# Fitting a minibinder to adenylate kinase

The binder covers a mostly helical surface of adenylate kinase from Micrococcales, where exposed tryptophans and phenylalanines lie among arginines. The binder itself has 92 residues and three helices.

Target sequence: MPADRVLVCGVSGSGKTTLARALGDRWALRHTEIDALYHGPNWVPRPEFLADVERFAGEERWVTEWQYISKGAGEILEPRAQLAVWLDYSRSVVRWRLFRRTFARSFARKSLWNGNREGSVWRMFSRNPERNILAWQTKTMHSWRAKMPAALARNPHLTVVRLRTPREARNWLAGLPIRDPR

Starting binder: NPFEGLTPEEKKQKEKAIIEEGKQIMKNFLRYAYGGILPEILDGLLDAADDFFDKLMDLAEKDEFNKERVEELLDEVSEKEYDLIAMQPNNN

Computed backbone of the complex, before any changes:
């Protein structure tokens, strides 16, 4: 049965926003990308952030990323949410997802095939994989495994779906009922 | 434009070199990211990379190389990676 208000969580690079958008399309939920509400010019947090979160969270049907809990969004979102979808992928899976995305972009660039110096990105991958963008990934791997017990304890009303691989997530999404937009 | 003035054969040779470099990039990444995995599983991942680049080279020789075909082949590598990782005892 479709839920009306959904949180999506997982580490950076797990595909939270992609899943949230797809779920919103399937269940006729308005997807709000919470990073877009938080970050302003020069990466300064927007002062309107919590007011904007309060506004969409007051609607009947929404899906967003479960982030910025300590910034006050948790107190607004958690009481209203019904379902949390947890993308709990291994470190290796997340690293591969980031690598293949960057690798595909590099191979699709016209400058690579025209023989232009690939710049630092291509050279960085070939000589120093530890220096590439994947090595700059934050140390937030498995942070939700540590945080989830407390999060469930404070939110006994939440149902959690834990998805351990991208294949599991695709299969879960494909098996969901489609809700007619109204 | 570094390809300006090259014959079709010279352009193909440079494309093959770029593809071969990409092969080394992916294999180095796999060795780095999966360095602590069972050797048999790592060998399987490296074999999947080899297969990907054989198919990629074939596309380039046929002038069928494009972003969508590369992504389809990368999806095949992703499925093999997921299957192989699921076989590792520490994944449970």
């Amino acid at each position: 049965m479709p839920a009306d208000r959904v949180l999506v969580c997982g580490v950076s690079g797990s595909g939270k926003t992609t899943l949230a958008r797809a779920l919103g399309d399937r269940w006729a939920l308005r997807h709000t990308e919470i990073d877009a509400l938080y970050h302003g010019p020069n990466w300064v947090p927007r002062p309107e952030f919590l007011a904007d979160v309060e506004r969409f969270a007051g609607e009947e049907r929404w899906v967003t990323e479960w982030q910025y809990i300590s910034k006050g969004a948790g107190e607004i979102l958690e009481p209203r949410a019904q379902l949390a979808v947890w993308l709990d992928y291994s470190r290796s899976v997340v690293r591969w997802r980031l690598f293949r995305r960057t690798f595909a972009r590099s191979f699709a660039r016209k400058s690579l095939w025209n023989g232009n110096r690939e710049g630092s990105v291509w050279r960085m991958f070939s000589r120093n994989p530890e220096r590439n963008i994947l090595a700059w990934q934050t140390k937030t791997m498995h942070s939700w495994r540590a945080k989830m017990p407390a999060a469930l304890a404070r939110n006994p009303h939440l149902t959690v779906v834990r998805l351990r691989t991208p294949r599991e997530a695709r299969n879960w999404l494909a098996g969901l009922p489609i809700r007619d937009p109204r | 434009n570094p390809f300006e003035g090259l014959t079709p054969e010279e352009k193909k040779q440079k494309e093959k070199a770029i593809i071969e470099e990409g092969k080394q990039i992916m294999k180095n990444f796999l060795r780095y990211a999966y360095g602590g995995i069972l050797p048999e599983i790592l060998d399987g991942l490296l074999d999947a990379a080899d297969d990907f680049f054989d198919k990629l080279m074939d596309l380039a020789e046929k002038d069928e190389f494009n972003k969508e075909r590369v992504e389809e082949l990368l999806d095949e590598v992703s499925e093999k990676e997921y299957d192989l990782i699921a076989m590792q005892p520490n994944n449970n």

Every structure and outcome here is computed, and none comes from a measurement. Each variant is made from the incumbent, the best design so far, and judged against it. Substitutions are always in the binder.

## 1. Phe29 to Ile

Phe29, in helix 1, rests against the target's Arg95, Trp96 and Phe99. True or false: changing it to Ile makes a weaker binder.

Result: True, predicted binding is far weaker, and the incumbent stays. The variant has no reliable placement on the target. A smaller, branched side chain probably cannot fill the space of the ring.

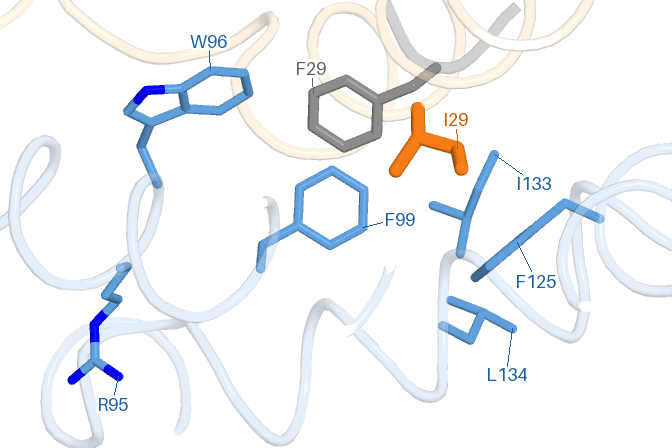
Phe29 to Ile, with the old side chain gray, the new one orange and target residues, including Arg95, Trp96 and Phe99, blue. These views use one predicted model apiece and draw its polar contacts as dashes; the discussion ignores those that don't recur across predictions.

## 2. Glu21 to Arg

Glu21, in helix 1, lies against the target's Trp122. Is the binder improved by Arg here?

Result: It appears not; predicted binding worsens sharply, and Glu21 stays. No convincing bound arrangement emerges. Reversing the charge may provoke repulsion from the target's nearby Arg117.

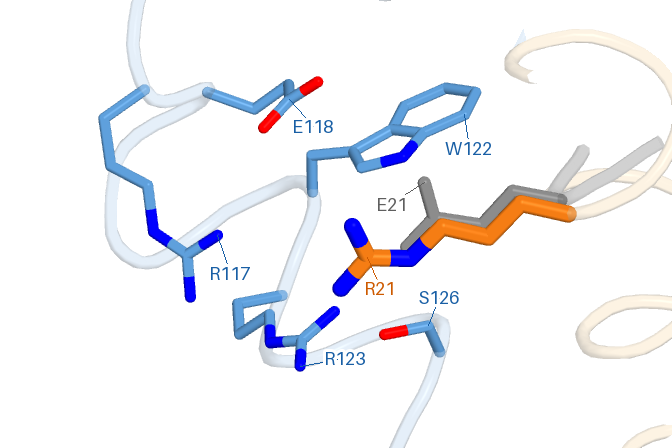
Glu21 to Arg, overlaid on the incumbent's pose near target Arg117 and Trp122.

## 3. Ile19 to Arg, Leu30 to His and Glu81 to Tyr

In helix 1, Ile19 grazes the target's Phe107 and Trp113. Leu30, in the same helix, and Glu81, in helix 3, both meet target Trp96. Does a variant with Arg19, His30 and Tyr81 enhance binding?

Result: No, it reduces predicted binding and is set aside. Its position on the target is uncertain. Polar groups may suit this aromatic surface poorly, but no single substitution can be blamed.

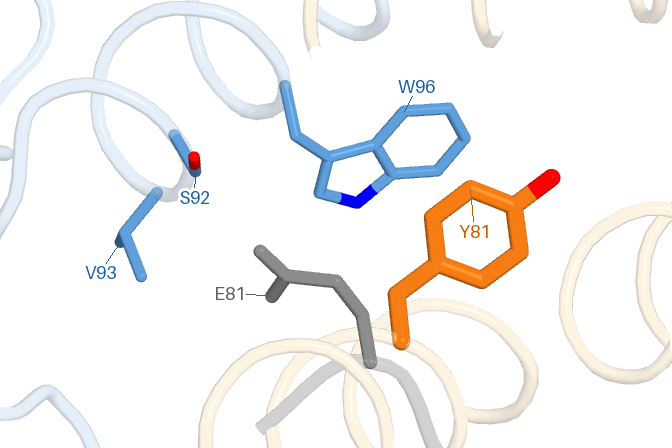
Glu81 to Tyr beside target Ser92, Val93 and Trp96.

## 4. Val77 to Leu

Val77, in helix 3, touches the target's Trp96. How would Leu change the interaction?

Result: It is predicted to strengthen it, and this variant becomes the incumbent. Leu77 meets the same ring, perhaps more snugly given its longer reach. Elsewhere, binder Pro2 and Lys14 gain contact with target Trp113, and binder Tyr82 with target Val93, while binder Leu56 leaves target Phe107.

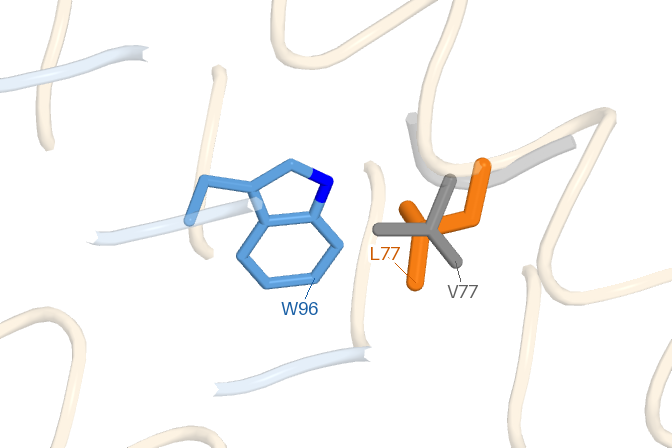
Val77 to Leu beside target Trp96.

## 5. Phe65 to Asn

Phe65, in the loop between helices 2 and 3, nestles against the target's Phe107 and Trp113. Does Asn here compromise recognition?

Result: Yes, predicted recognition is severely compromised, so Phe65 stays. The complex cannot be modelled with confidence. A small polar amide is presumably a poor stand-in for a ring within an aromatic cluster.

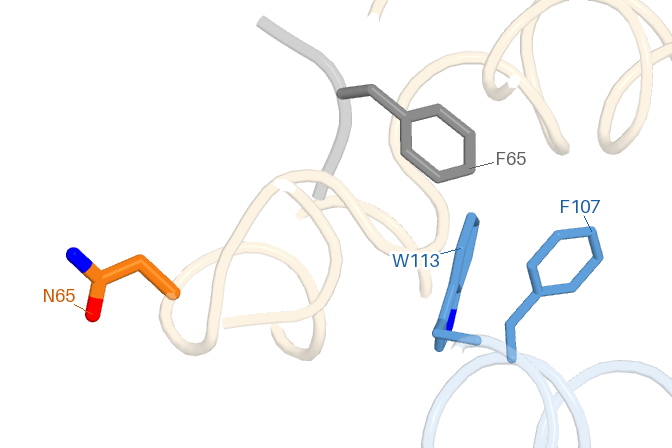
Phe65 to Asn, overlaid on the incumbent's pose near target Phe107 and Trp113.

## 6. Glu81 to Ile

Glu81, in helix 3, lies against the target's Trp96. After a change to Ile, does binding go down?

Result: No, predicted binding goes up, and Ile81 joins Leu77 in the incumbent. It still touches target Trp96, whose ring probably prefers a hydrocarbon neighbour to a carboxylate. Binder Leu56 regains target Phe107, and binder Ile18 and Glu21 engage target Lys110, while binder Lys14 and Ile18 let go of target Trp113.

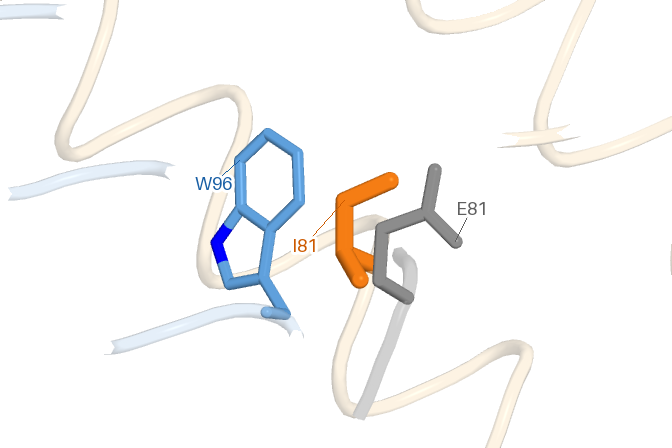
Glu81 to Ile beside target Trp96.

## 7. Phe3 to Leu

Phe3, in the opening loop, leans on the target's Ser111 and Leu112. True or false: Leu here makes a weaker binder.

Result: False; predicted binding barely shifts, and the incumbent stands. Leu3 only brushes target Ser111, suggesting that the ring's contacts contribute little.

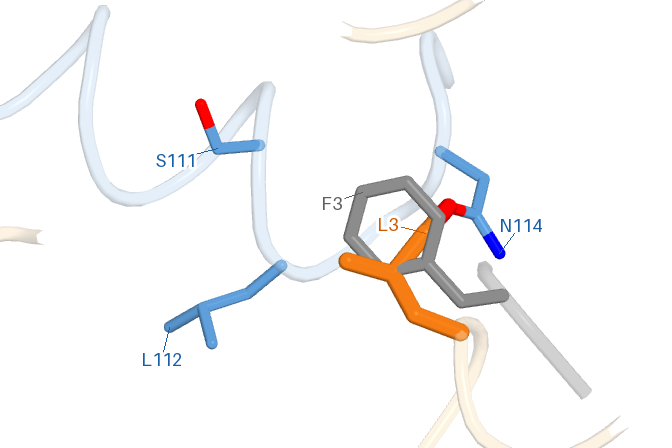
Phe3 to Leu near target Ser111, Leu112 and Asn114.

## 8. Leu74 to Phe, Tyr82 to Lys and Asn92 to Glu

In helix 3, Leu74 meets the target's Arg100 and Ala104, while Tyr82 touches target Val93, Trp96 and Pro166 and hydrogen-bonds to target Arg97. The terminal Asn92 skims target Ser90, Arg91 and Arg145. Is the binder improved by Phe74, Lys82 and Glu92 together?

Result: It appears not; predicted binding is far worse, and none is kept. Phe74 contacts target Phe103 and Ala104, and Glu92 forms a salt bridge with target Arg145, but Lys82 puts positive charge beside target Arg97 and Arg100. Binder Ala33 and Glu71 also lose polar links to the target. Repulsion and the missing tyrosine ring are plausible causes, though neither is isolated.

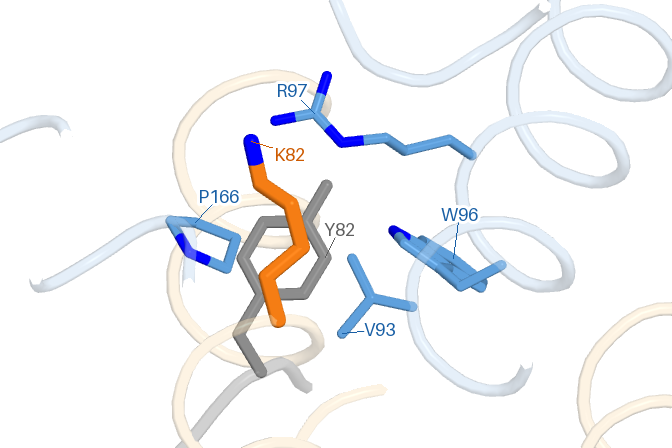
Tyr82 to Lys among target Val93, Trp96, Arg97 and Pro166.

## 9. Tyr32 to Ala

Tyr32, in helix 1, lies over the target's Pro129 and Glu130, hydrogen-bonding to the latter's backbone. Does the Ala variant enhance binding?

Result: No, predicted binding is essentially unaltered, and the incumbent holds. Ala32 retains only a contact with target Glu130, so the ring and its hydrogen bond seem dispensable.

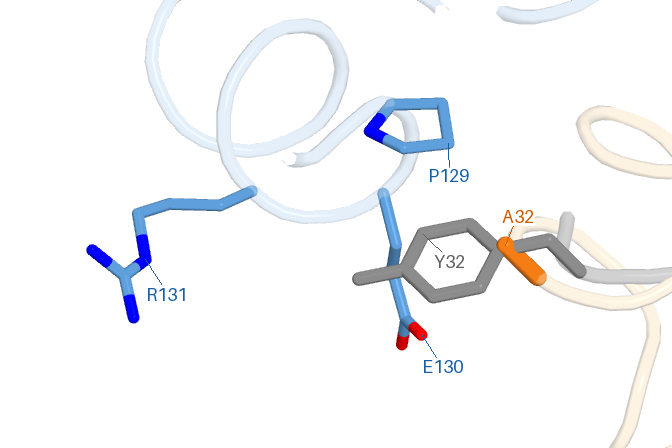
Tyr32 to Ala near target Pro129, Glu130 and Arg131.

## 10. Pro2 to Asn

Pro2, in the opening loop, touches the target's Trp113. How would Asn change the interaction?

Result: It is predicted to change little, and Pro2 stays. Asn2 finds no lasting partner, which suggests that the proline's contact is incidental.

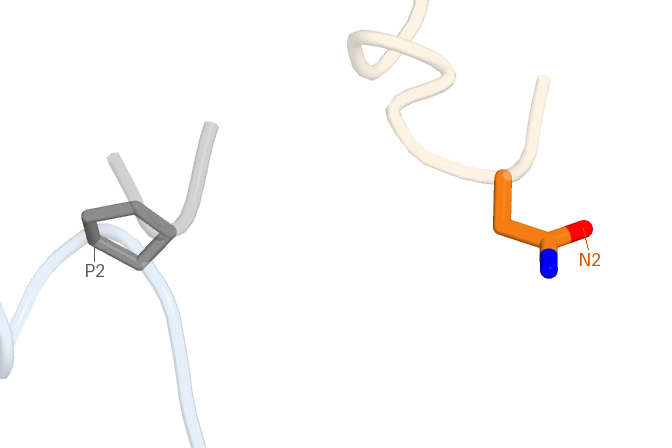
Pro2 to Asn, with the incumbent overlaid on the new pose and no target residue near enough to draw.

## 11. Phe3 to Trp

Loop residue Phe3 contacts the target's Ser111 and Leu112. Does the larger Trp compromise recognition?

Result: No, predicted recognition is about the same, and the incumbent remains. Trp3 meets target Ser111 and Trp113, while binder Glu21 loses its salt bridge to target Lys110. The extra bulk apparently just exchanges contacts.

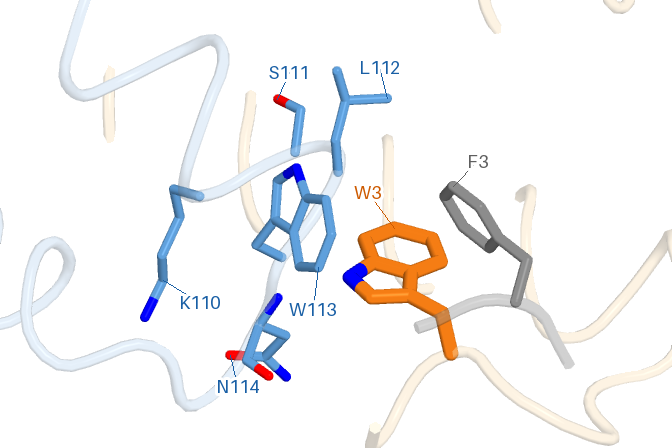
Phe3 to Trp beside target Ser111, Leu112 and Trp113.

## 12. Asn1 to Phe

Asn1, at the tip of the opening loop, grazes the target's Trp113. After a change to Phe, does binding go down?

Result: No, predicted binding stays level, and Asn1 is retained. Phe1 makes no persistent contact, perhaps because the chain end is too mobile to seat a ring.

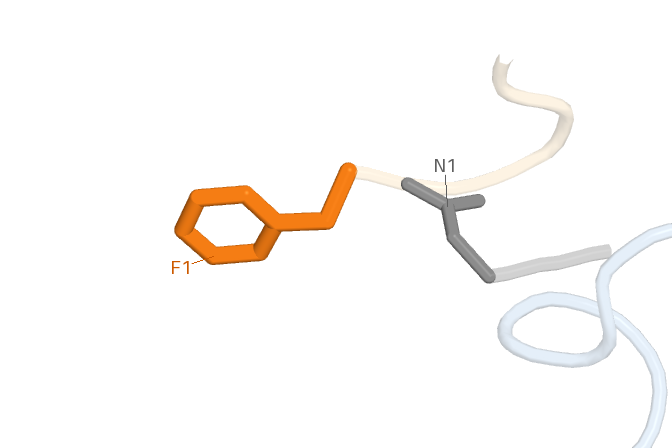
Asn1 to Phe, with the incumbent overlaid on the new pose and no target residue within drawing range.

## 13. Pro2 to Ser

Loop residue Pro2 rests on the target's Trp113. True or false: Ser here makes a weaker binder.

Result: False; computed binding hardly moves, and the incumbent stays. Like Asn, Ser gives up the contact, again implying that it matters little.

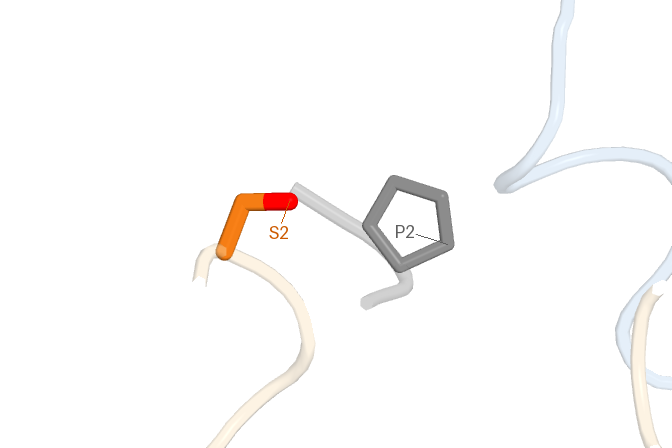
Pro2 to Ser, with the incumbent overlaid on the new pose and no target residue close enough to show.

## 14. Leu30 to Met

Leu30, in helix 1, sits against the target's Trp96. Is the binder improved by Met?

Result: It appears not; predicted binding is much the same, and Leu30 stays. Met30 only skims the ring, which other binder side chains may already cover adequately.

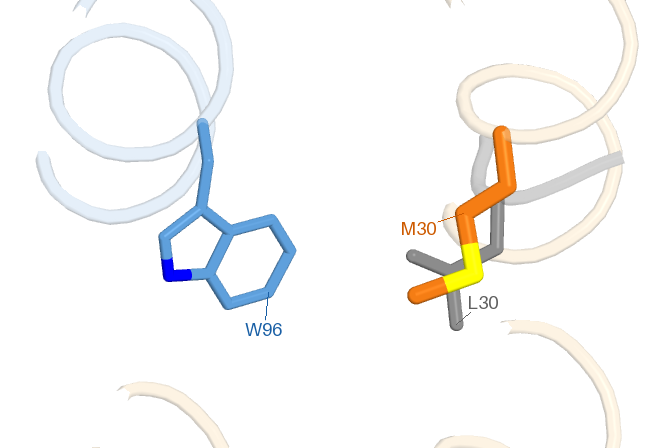
Leu30 to Met beside target Trp96.

## 15. Gly22 to Met, Tyr32 to Ser and Ile37 to Phe

In helix 1, Gly22 scarcely reaches the target's Phe103 and Phe107, and Tyr32 lies over target Pro129 and Glu130. Ile37, in the following loop, has no regular target partner. Does a variant with Met22, Ser32 and Phe37 enhance binding?

Result: Yes, it enhances predicted binding, and all three enter the incumbent. Met22 fits against target Phe103, Phe107 and Leu112. Ser32 only brushes the tyrosine's former partners, and Phe37 grazes target Ser92. Binder Phe52 and Leu74 gain contact with target Phe103, although binder Ile18 and Glu21 lose some contacts. Methionine plausibly fills a hydrophobic gap left by glycine, but its contribution is not tested alone.

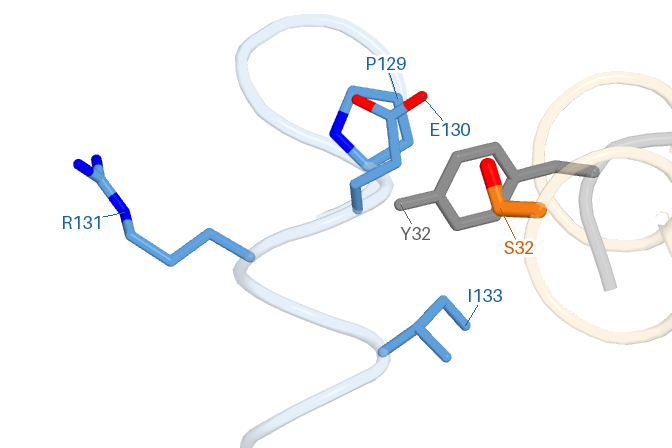
Tyr32 to Ser near target Pro129, Glu130 and Ile133.

## 16. Asp75 to Ala

Asp75, in helix 3, forms a salt bridge with the target's Arg100. How would Ala change the interaction?

Result: Little change is predicted, and Asp75 stays. Ala75 has no stable target contact, and binder Glu71 also loses its bridge to that arginine. Such ion pairs may gain little over interacting with water.

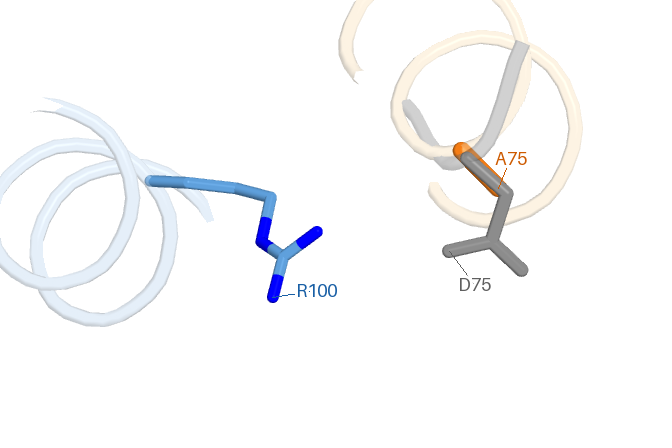
Asp75 to Ala beside target Arg100.

## What the target wants

The best design is variant 15, predicted to bind far better than the start. It carries Gly22 to Met, Tyr32 to Ser, Ile37 to Phe, Val77 to Leu and Glu81 to Ile.

Final binder: NPFEGLTPEEKKQKEKAIIEEMKQIMKNFLRSAYGGFLPEILDGLLDAADDFFDKLMDLAEKDEFNKERVEELLDELSEKIYDLIAMQPNNN

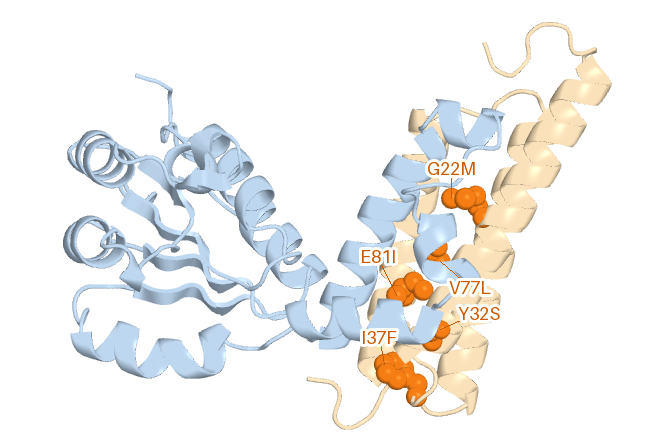
The final complex, with the target pale blue, the binder pale orange and side chains that differ from the start as orange spheres.

The predictions favor hydrophobic cover for the target's aromatic rings. Binder Phe29 suits target Trp96 and Phe99, and binder Phe65 suits target Phe107 and Trp113. Aliphatic Leu77 and Ile81 on the binder are favored around target Trp96. Binder Met22 against target Phe103 and Phe107, and binder Tyr82 beside target Arg97, also look useful, though the evidence comes from combined substitutions.

Binder positions 1 to 3, 32 and 75 tolerate the substitutions tried, and position 30 accepts Met. The predictions argue against giving up the binder's rings at 29 and 65, and against placing positive charge near the target's arginines, at binder position 21, where Glu is preferred, and probably at 82.